# Substitutions in a minibinder against a helix-turn-helix protein

The target, a helix-turn-helix domain-containing protein from the Terrabacteria group, has the sequence: MTVKEAGEKWGLGIRIVTLYCTEGRIDGTVKKGNLWLIPKDAVKPEDRRRKKSPIQEEKEPAVSKDI

The starting design, an 87-residue minibinder, has the sequence: SMSLRQIARALIEQAAQELGENYFIVSLENYDLEVNIKEKGDRLSVDADLFRIKPDGKLEEIWYDDFTVDKNDRKAIIRKIRKSILN

The two are predicted to dock like this:
């Protein structure tokens, strides 16, 4: 199945499924050209995503990253 | 060029225009904001990711959040994403 089909089956977005493929988290997955091919019987990976802090902006202060 | 926070603000504005959909990706400057919304009873369950697209084409997850909102207050999705990314 495709990344899109796996996302529909597992209730996940296309980008997160693509990340799982590139991280090798889906057994039996192969890349053919620019396409990921996922076995139809593949196991949905455990969701390891963790809530992250707000993004930070470093504006041109010459002095410190963490003011 | 745009700072990361400026890019995030623009992506959030784009996401607000896509709230008619339960799944969408909005893109700016090698960043993707992916939002996935599922109805679960009287609630909407939301997963949101901010990805950076690296020069080699690989994705880097730089922010993630998940939360629920009342299904009748769909605009709360944007308020929660904005607060979580920027505050």
């Amino acid at each position: 199945m495709t990344v899109k089909e796996a996302g529909e089956k597992w209730g996940l977005g296309i980008r997160i499924v693509t990340l799982y493929c590139t991280e090798g988290r889906i057994d039996g997955t192969v890349k053919k050209g620019n396409l990921w091919l996922i076995p139809k019987d593949a196991v949905k990976p455990e969701d390891r995503r963790r809530k992250k802090s707000p993004i930070q902006e470093e504006k041109e202060p010459a002095v410190s990253k963490d003011i | 060029s745009m700072s990361l926070r400026q890019i995030a603000r623009a992506l959030i504005e784009q996401a607000a225009q896509e709230l008619g959909e339960n799944y969408f990706i909005v893109s700016l400057e090698n960043y993707d904001l992916e939002v996935n919304i599922k109805e679960k009873g009287d609630r909407l369950s939301v997963d949101a990711d901010l990805f950076r697209i690296k020069p080699d084409g690989k994705l880097e997850e730089i922010w993630y959040d998940d939360f629920t909102v009342d299904k009748n207050d769909r605009k709360a999705i944007i308020r929660k994403i904005r607060k979580s990314i920027l505050n």

The site has two parts. The first spans target residues Gly11 to Leu19, where a loop enters a helix, and faces the binder's four-stranded sheet. The second is a target loop that runs from a basic stretch, Arg49 to Lys52, through Ile55 to Glu57. It follows the binder's fourth strand and reaches both binder helices.

All structures and effects reported here are computed predictions, not measurements. Each mutant is made from, and compared with, the working design, meaning the best sequence up to that point.

## F51Q

F51Q is predicted to impair binding severely, and the starting design is retained. Phe51, on the binder's third strand, rests against target Arg15 and Ile16, whereas the mutant cannot be placed reliably on the target. Polar glutamine probably makes a poor replacement for a flat ring that covers both a hydrophobic side chain and part of an arginine.

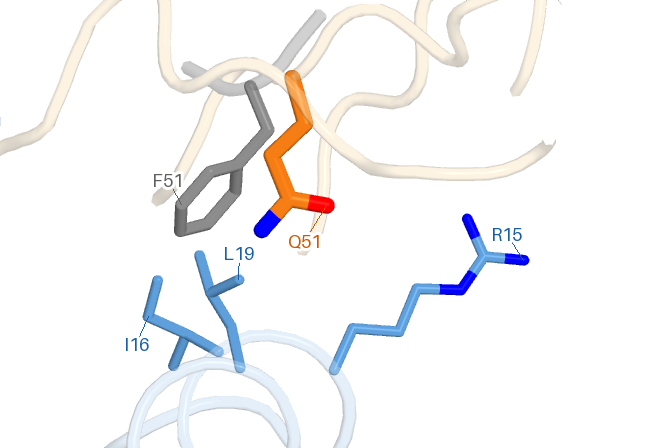
F51Q beside target Arg15, Ile16 and Leu19, with the old side chain gray, the new one orange and target residues blue. These views use one predicted model apiece and draw its polar contacts as dashes; the discussion ignores those that don't recur across predictions.

## R5L + E61Y

With R5L + E61Y, predicted affinity falls steeply, and neither substitution is kept. Binder Arg5, in the first helix, hydrogen-bonds to the target's Ile55 backbone and pairs with its Glu57. Binder Glu61, on the fourth strand, pairs with target Lys52. The mutant has no dependable bound arrangement, plausibly because both charges are gone, although the new side chains may also fit poorly.

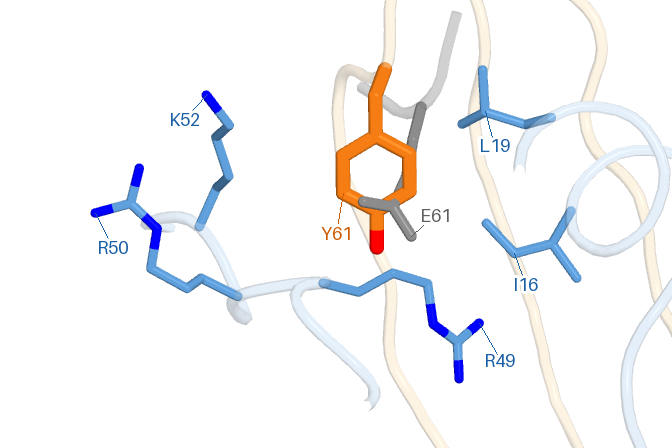
E61Y with target Leu19, Arg49 and Lys52.

## K83E + I85M

K83E + I85M comes out ahead in the prediction and becomes the working design. Both positions lie in the binder's second helix, where residue 83 makes no lasting target contact in either form. Met85, like the isoleucine before it, lies against target Ile55 and shares a backbone hydrogen bond with it. Elsewhere, binder Glu61 loses a backbone hydrogen bond to target Lys52. These contacts do not explain the gain.

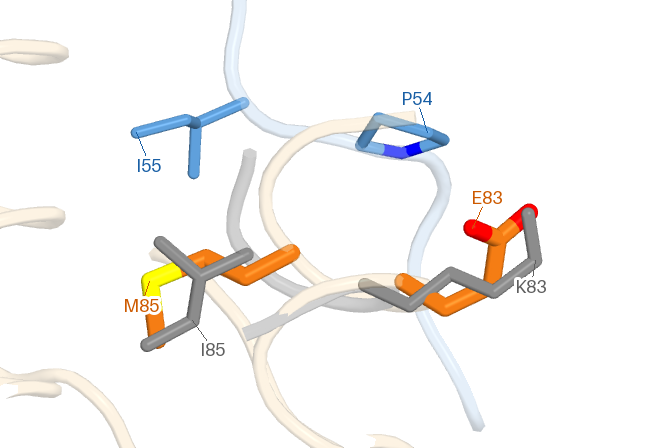
K83E + I85M with target Pro54 and Ile55.

## R5A + E61H

R5A + E61H comes out behind in the prediction and is set aside. Binder Ala5 still touches target Glu57, and His61 meets target Leu19 and Arg49, but both salt bridges disappear. Target Ile55 also loses contact with binder positions 5, 63 and 86, and binder Tyr64 loses its backbone bond to target Lys52. The penalty is milder than for R5L + E61Y, suggesting that the replacements matter as well as the lost charges.

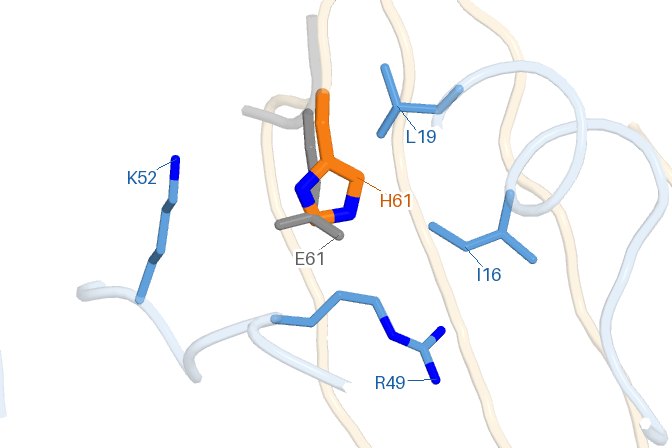
E61H with target Leu19, Arg49 and Lys52.

## A8D

A8D causes a large fall in predicted affinity and is discarded. Ala8, in the binder's first helix, only grazes target Ile55, and the aspartate finds no stable partner. The binder shifts, with its Lys38 trading the backbone of target Gly11 for that of Glu8, and its Tyr23 losing a hydrogen bond to target Ile14. A charge may be costly so near the hydrophobic surroundings of target Ile55.

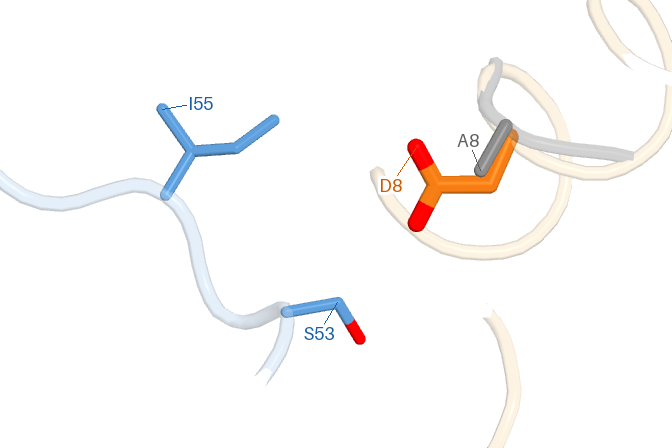
A8D with target Ser53 and Ile55, the old binder superimposed on the new pose.

## L4V + E34T

The L4V + E34T mutant comes out far behind in the prediction and is not retained. Binder Leu4, in the first helix, contacts target Ile55. Glu34, on the second strand, hydrogen-bonds to the backbone of target Ile14, Arg15 and Ile16, where the exposed amides of a helix's first turn suit a carboxylate. No convincing complex is predicted. Both replacements may be too short, but their effects cannot be separated.

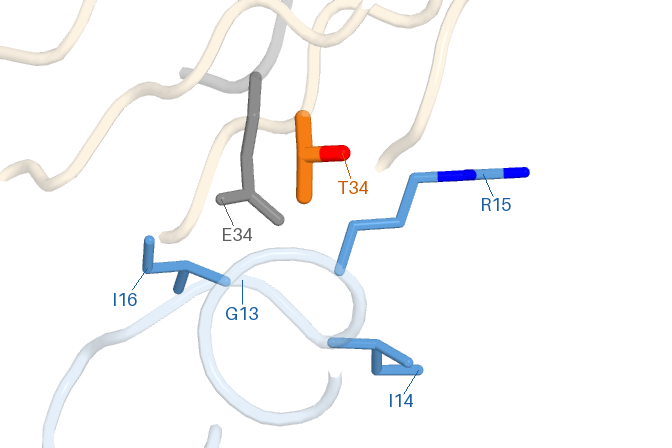
E34T with target Gly13, Ile14, Arg15 and Ile16.

## S84G

Predicted affinity rises with S84G, which joins the working design. Ser84, in the binder's second helix, brushes target Ser53 and Pro54, and glycine adds only a glancing contact with target Lys52. Removing the side chain may give the target loop room to settle, though the contacts offer little evidence.

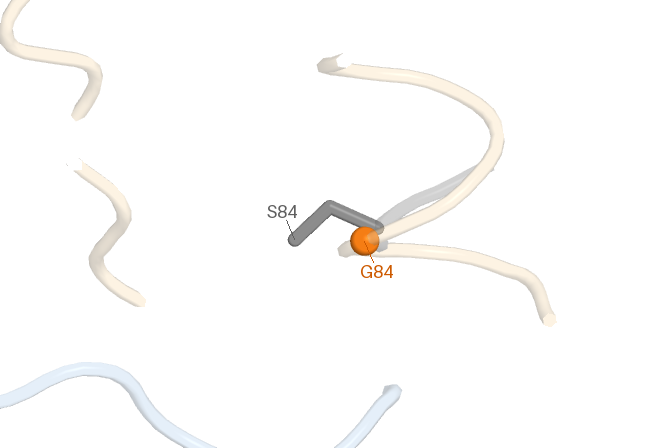
S84G, with no target residue near enough to be drawn.

## D66A + K71R

D66A + K71R is predicted to improve binding, and both substitutions are carried forward. On the binder's fourth strand, Ala66 lacks the backbone hydrogen bond that Asp66 makes to target Lys51. Binder residue 71, in a loop, has no persistent target contact before or after. The contacts leave the gain unexplained, and neither substitution can be credited alone.

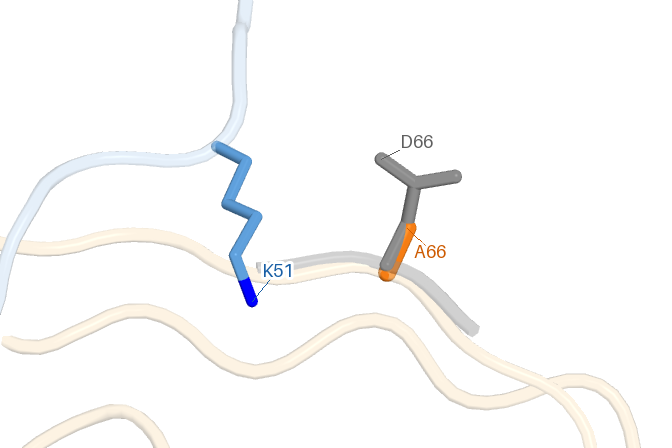
D66A with target Lys51.

## L4I + Y64D

L4I + Y64D is predicted to impair binding greatly and is rejected. Binder Ile4 keeps the contact with target Ile55 and also reaches Glu57. On the fourth strand, binder Tyr64 lies against target Arg49 and Arg50 and pairs with the Lys52 backbone, whereas aspartate merely skims target Arg50 and Lys51. Contacts around target Gly11 also rearrange. Aromatic packing may serve this basic stretch better than added negative charge, although L4I could contribute to the loss.

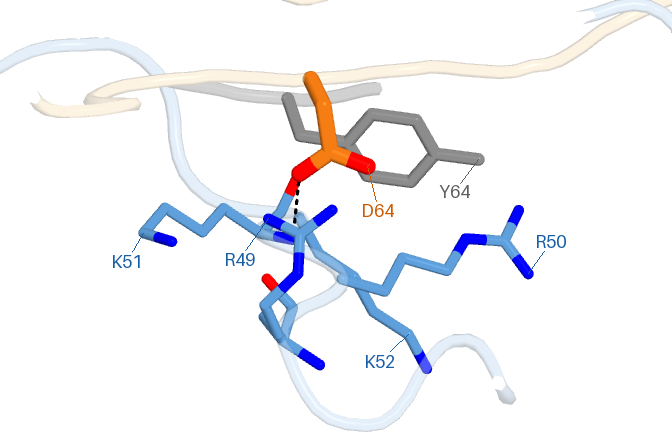
Y64D with target Arg49, Arg50, Lys51 and Lys52.

## W63F

Predicted affinity falls with W63F, so tryptophan stays. From the binder's fourth strand, Trp63 contacts both Lys52 and Ile55 of the target. Phenylalanine only brushes target Lys52 and Ser53, and binder Leu86 also loses its hold on Ile55. The smaller ring seems unable to span this part of the loop.

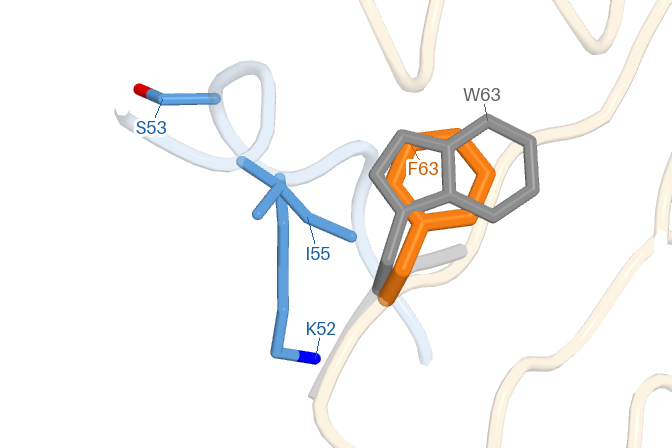
W63F with target Lys52, Ser53 and Ile55.

## M85I

The reversion M85I comes out behind in the prediction, and the working design keeps methionine. Either residue contacts target Ile55 and bonds to its backbone, but with isoleucine, binder Arg5 and Trp63 lose their contacts with Ile55. Flexible, unbranched methionine may let these neighbors close around it. This mutant isolates a benefit of Met85, at least in the present background.

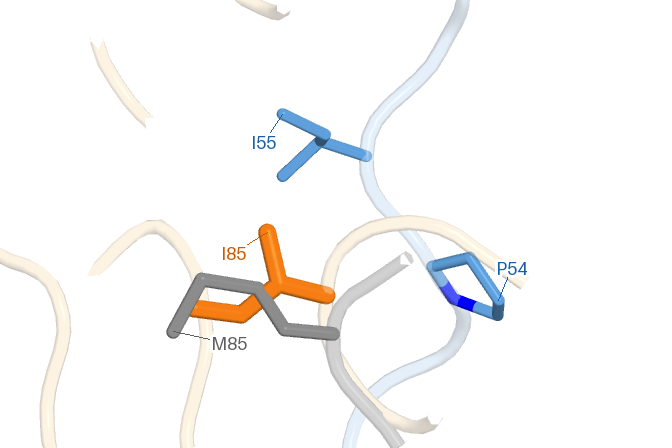
M85I with target Pro54 and Ile55.

## E34K + N36D

With E34K + N36D, predicted affinity falls sharply, and the pair is dropped. On the binder's second strand, Glu34 caps the target helix and Asn36 hydrogen-bonds to the backbone of target Gly11. The mutant has no reliable placement. Lysine probably clashes electrostatically with the helix's positive end and target Arg15, while aspartate lacks asparagine's hydrogen-bond donor. Either or both could be responsible.

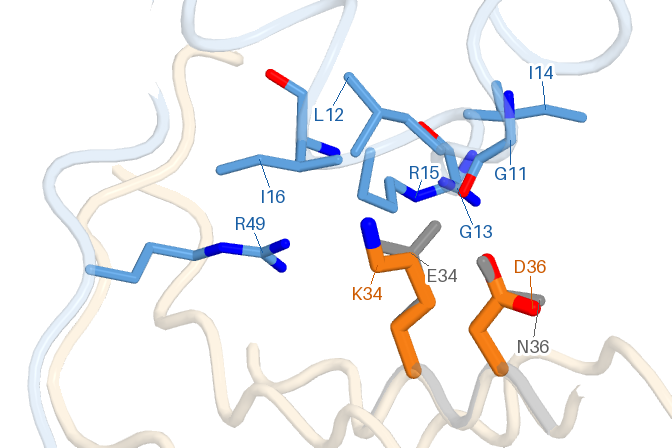
E34K + N36D superimposed on the earlier design's pose, with target Gly11 to Ile16 and Arg49.

## Y23S

Y23S is predicted to impair binding and is not adopted. Tyr23, on the binder's first strand, covers target Gly13 and Ile14 and hydrogen-bonds to the Ile14 backbone. Serine keeps a hydroxyl but makes no lasting contact, presumably because it lacks the ring's reach and surface.

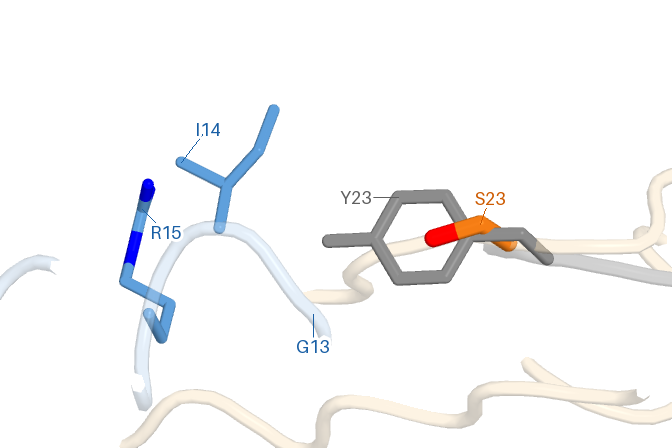
Y23S with target Gly13, Ile14 and Arg15.

## I25Q + L59E

I25Q + L59E comes out far behind in the prediction, leaving the working design unchanged. Binder Ile25 and Leu59, on the first and fourth strands, both touch target Arg15, and Leu59 also meets target Thr18. The polar replacements yield no credible complex. As with F51Q, this suggests that Arg15 favors nonpolar neighbors, even over another potential salt bridge.

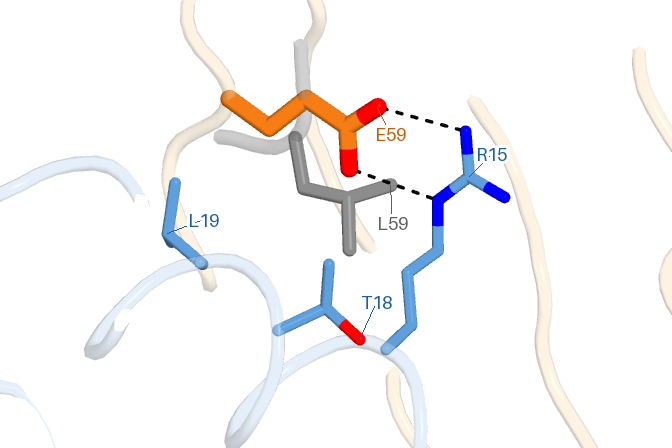
L59E with target Arg15, Thr18 and Leu19.

## R5K + L86Y

R5K + L86Y brings a large fall in predicted affinity, and neither substitution is kept. Binder Lys5 touches target Glu57 but lacks arginine's salt bridge and its contacts with target Ile55 and Gln56. In the second helix, binder Leu86 rests on Ile55, whereas tyrosine only grazes target Pro54. Both changes strip contacts from Ile55, a likely cause of the loss.

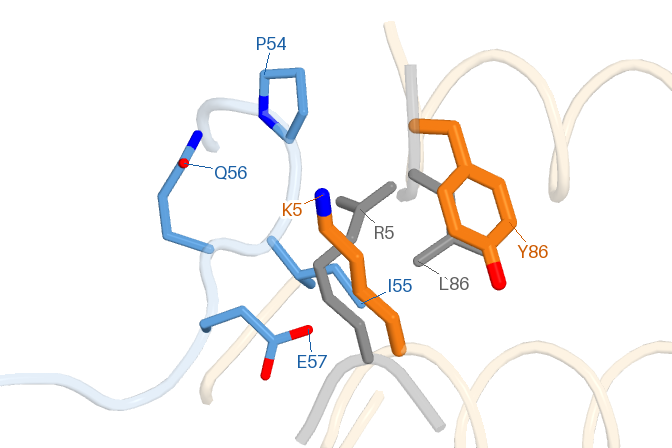
R5K + L86Y with target Pro54, Ile55, Gln56 and Glu57.

## D49W + L59G

D49W + L59G is predicted to impair binding severely and is discarded. Binder Asp49, on the third strand, forms a salt bridge with target Arg49, while Leu59 supports target Arg15 and Thr18. The mutant cannot be positioned with confidence. Tryptophan exchanges charge for bulk, and glycine removes packing surface and may loosen the strand, so either could account for the result.

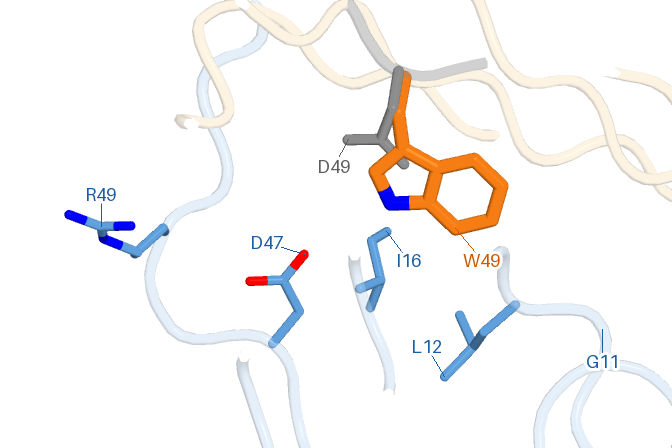
D49W with target Leu12, Ile16, Asp47 and Arg49.

## The resulting design and what the target favors

The best design overall carries D66A + K71R + K83E + S84G + I85M and comes out far ahead of the starting design in the prediction, with a confidently modelled interface.

Its sequence is: SMSLRQIARALIEQAAQELGENYFIVSLENYDLEVNIKEKGDRLSVDADLFRIKPDGKLEEIWYDAFTVDRNDRKAIIRKIREGMLN

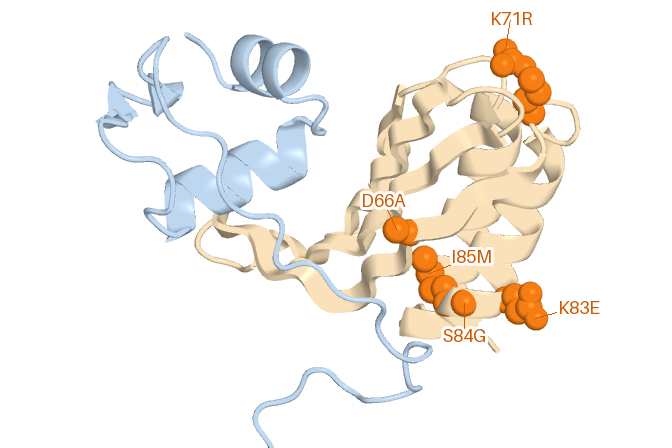
The final complex, with the target pale blue, the binder pale orange and side chains that differ from the start as orange spheres.

At the target helix, the predictions favor a binder with a capping carboxylate at position 34, a long aromatic hydrogen-bonding residue at 23, and hydrophobic side chains at 25, 51 and 59 around target Arg15. Binder Asp32 pairs with that arginine, while Asn36 and Lys38 bond to the target's Gly11 backbone. Of these positions, only 23 and 51 are tested singly.

Along the target's basic stretch, the favored binder combines acidic residues at 47, 49, 61 and 65 with large aromatics at 63 and 64, although positions 47 and 65 are untested. Around target Ile55, it presents Leu4, Trp63, Met85 and Leu86, with Arg5 holding the target's backbone and Glu57. Small residues are preferred nearby, namely alanine at binder position 8 and glycine at 84.

The predictions disfavor an acid at binder position 8, smaller side chains at 23 or 63, polar replacements for the hydrophobic residues around target Arg15, and combinations that remove the helix cap or the salt bridges to the target loop.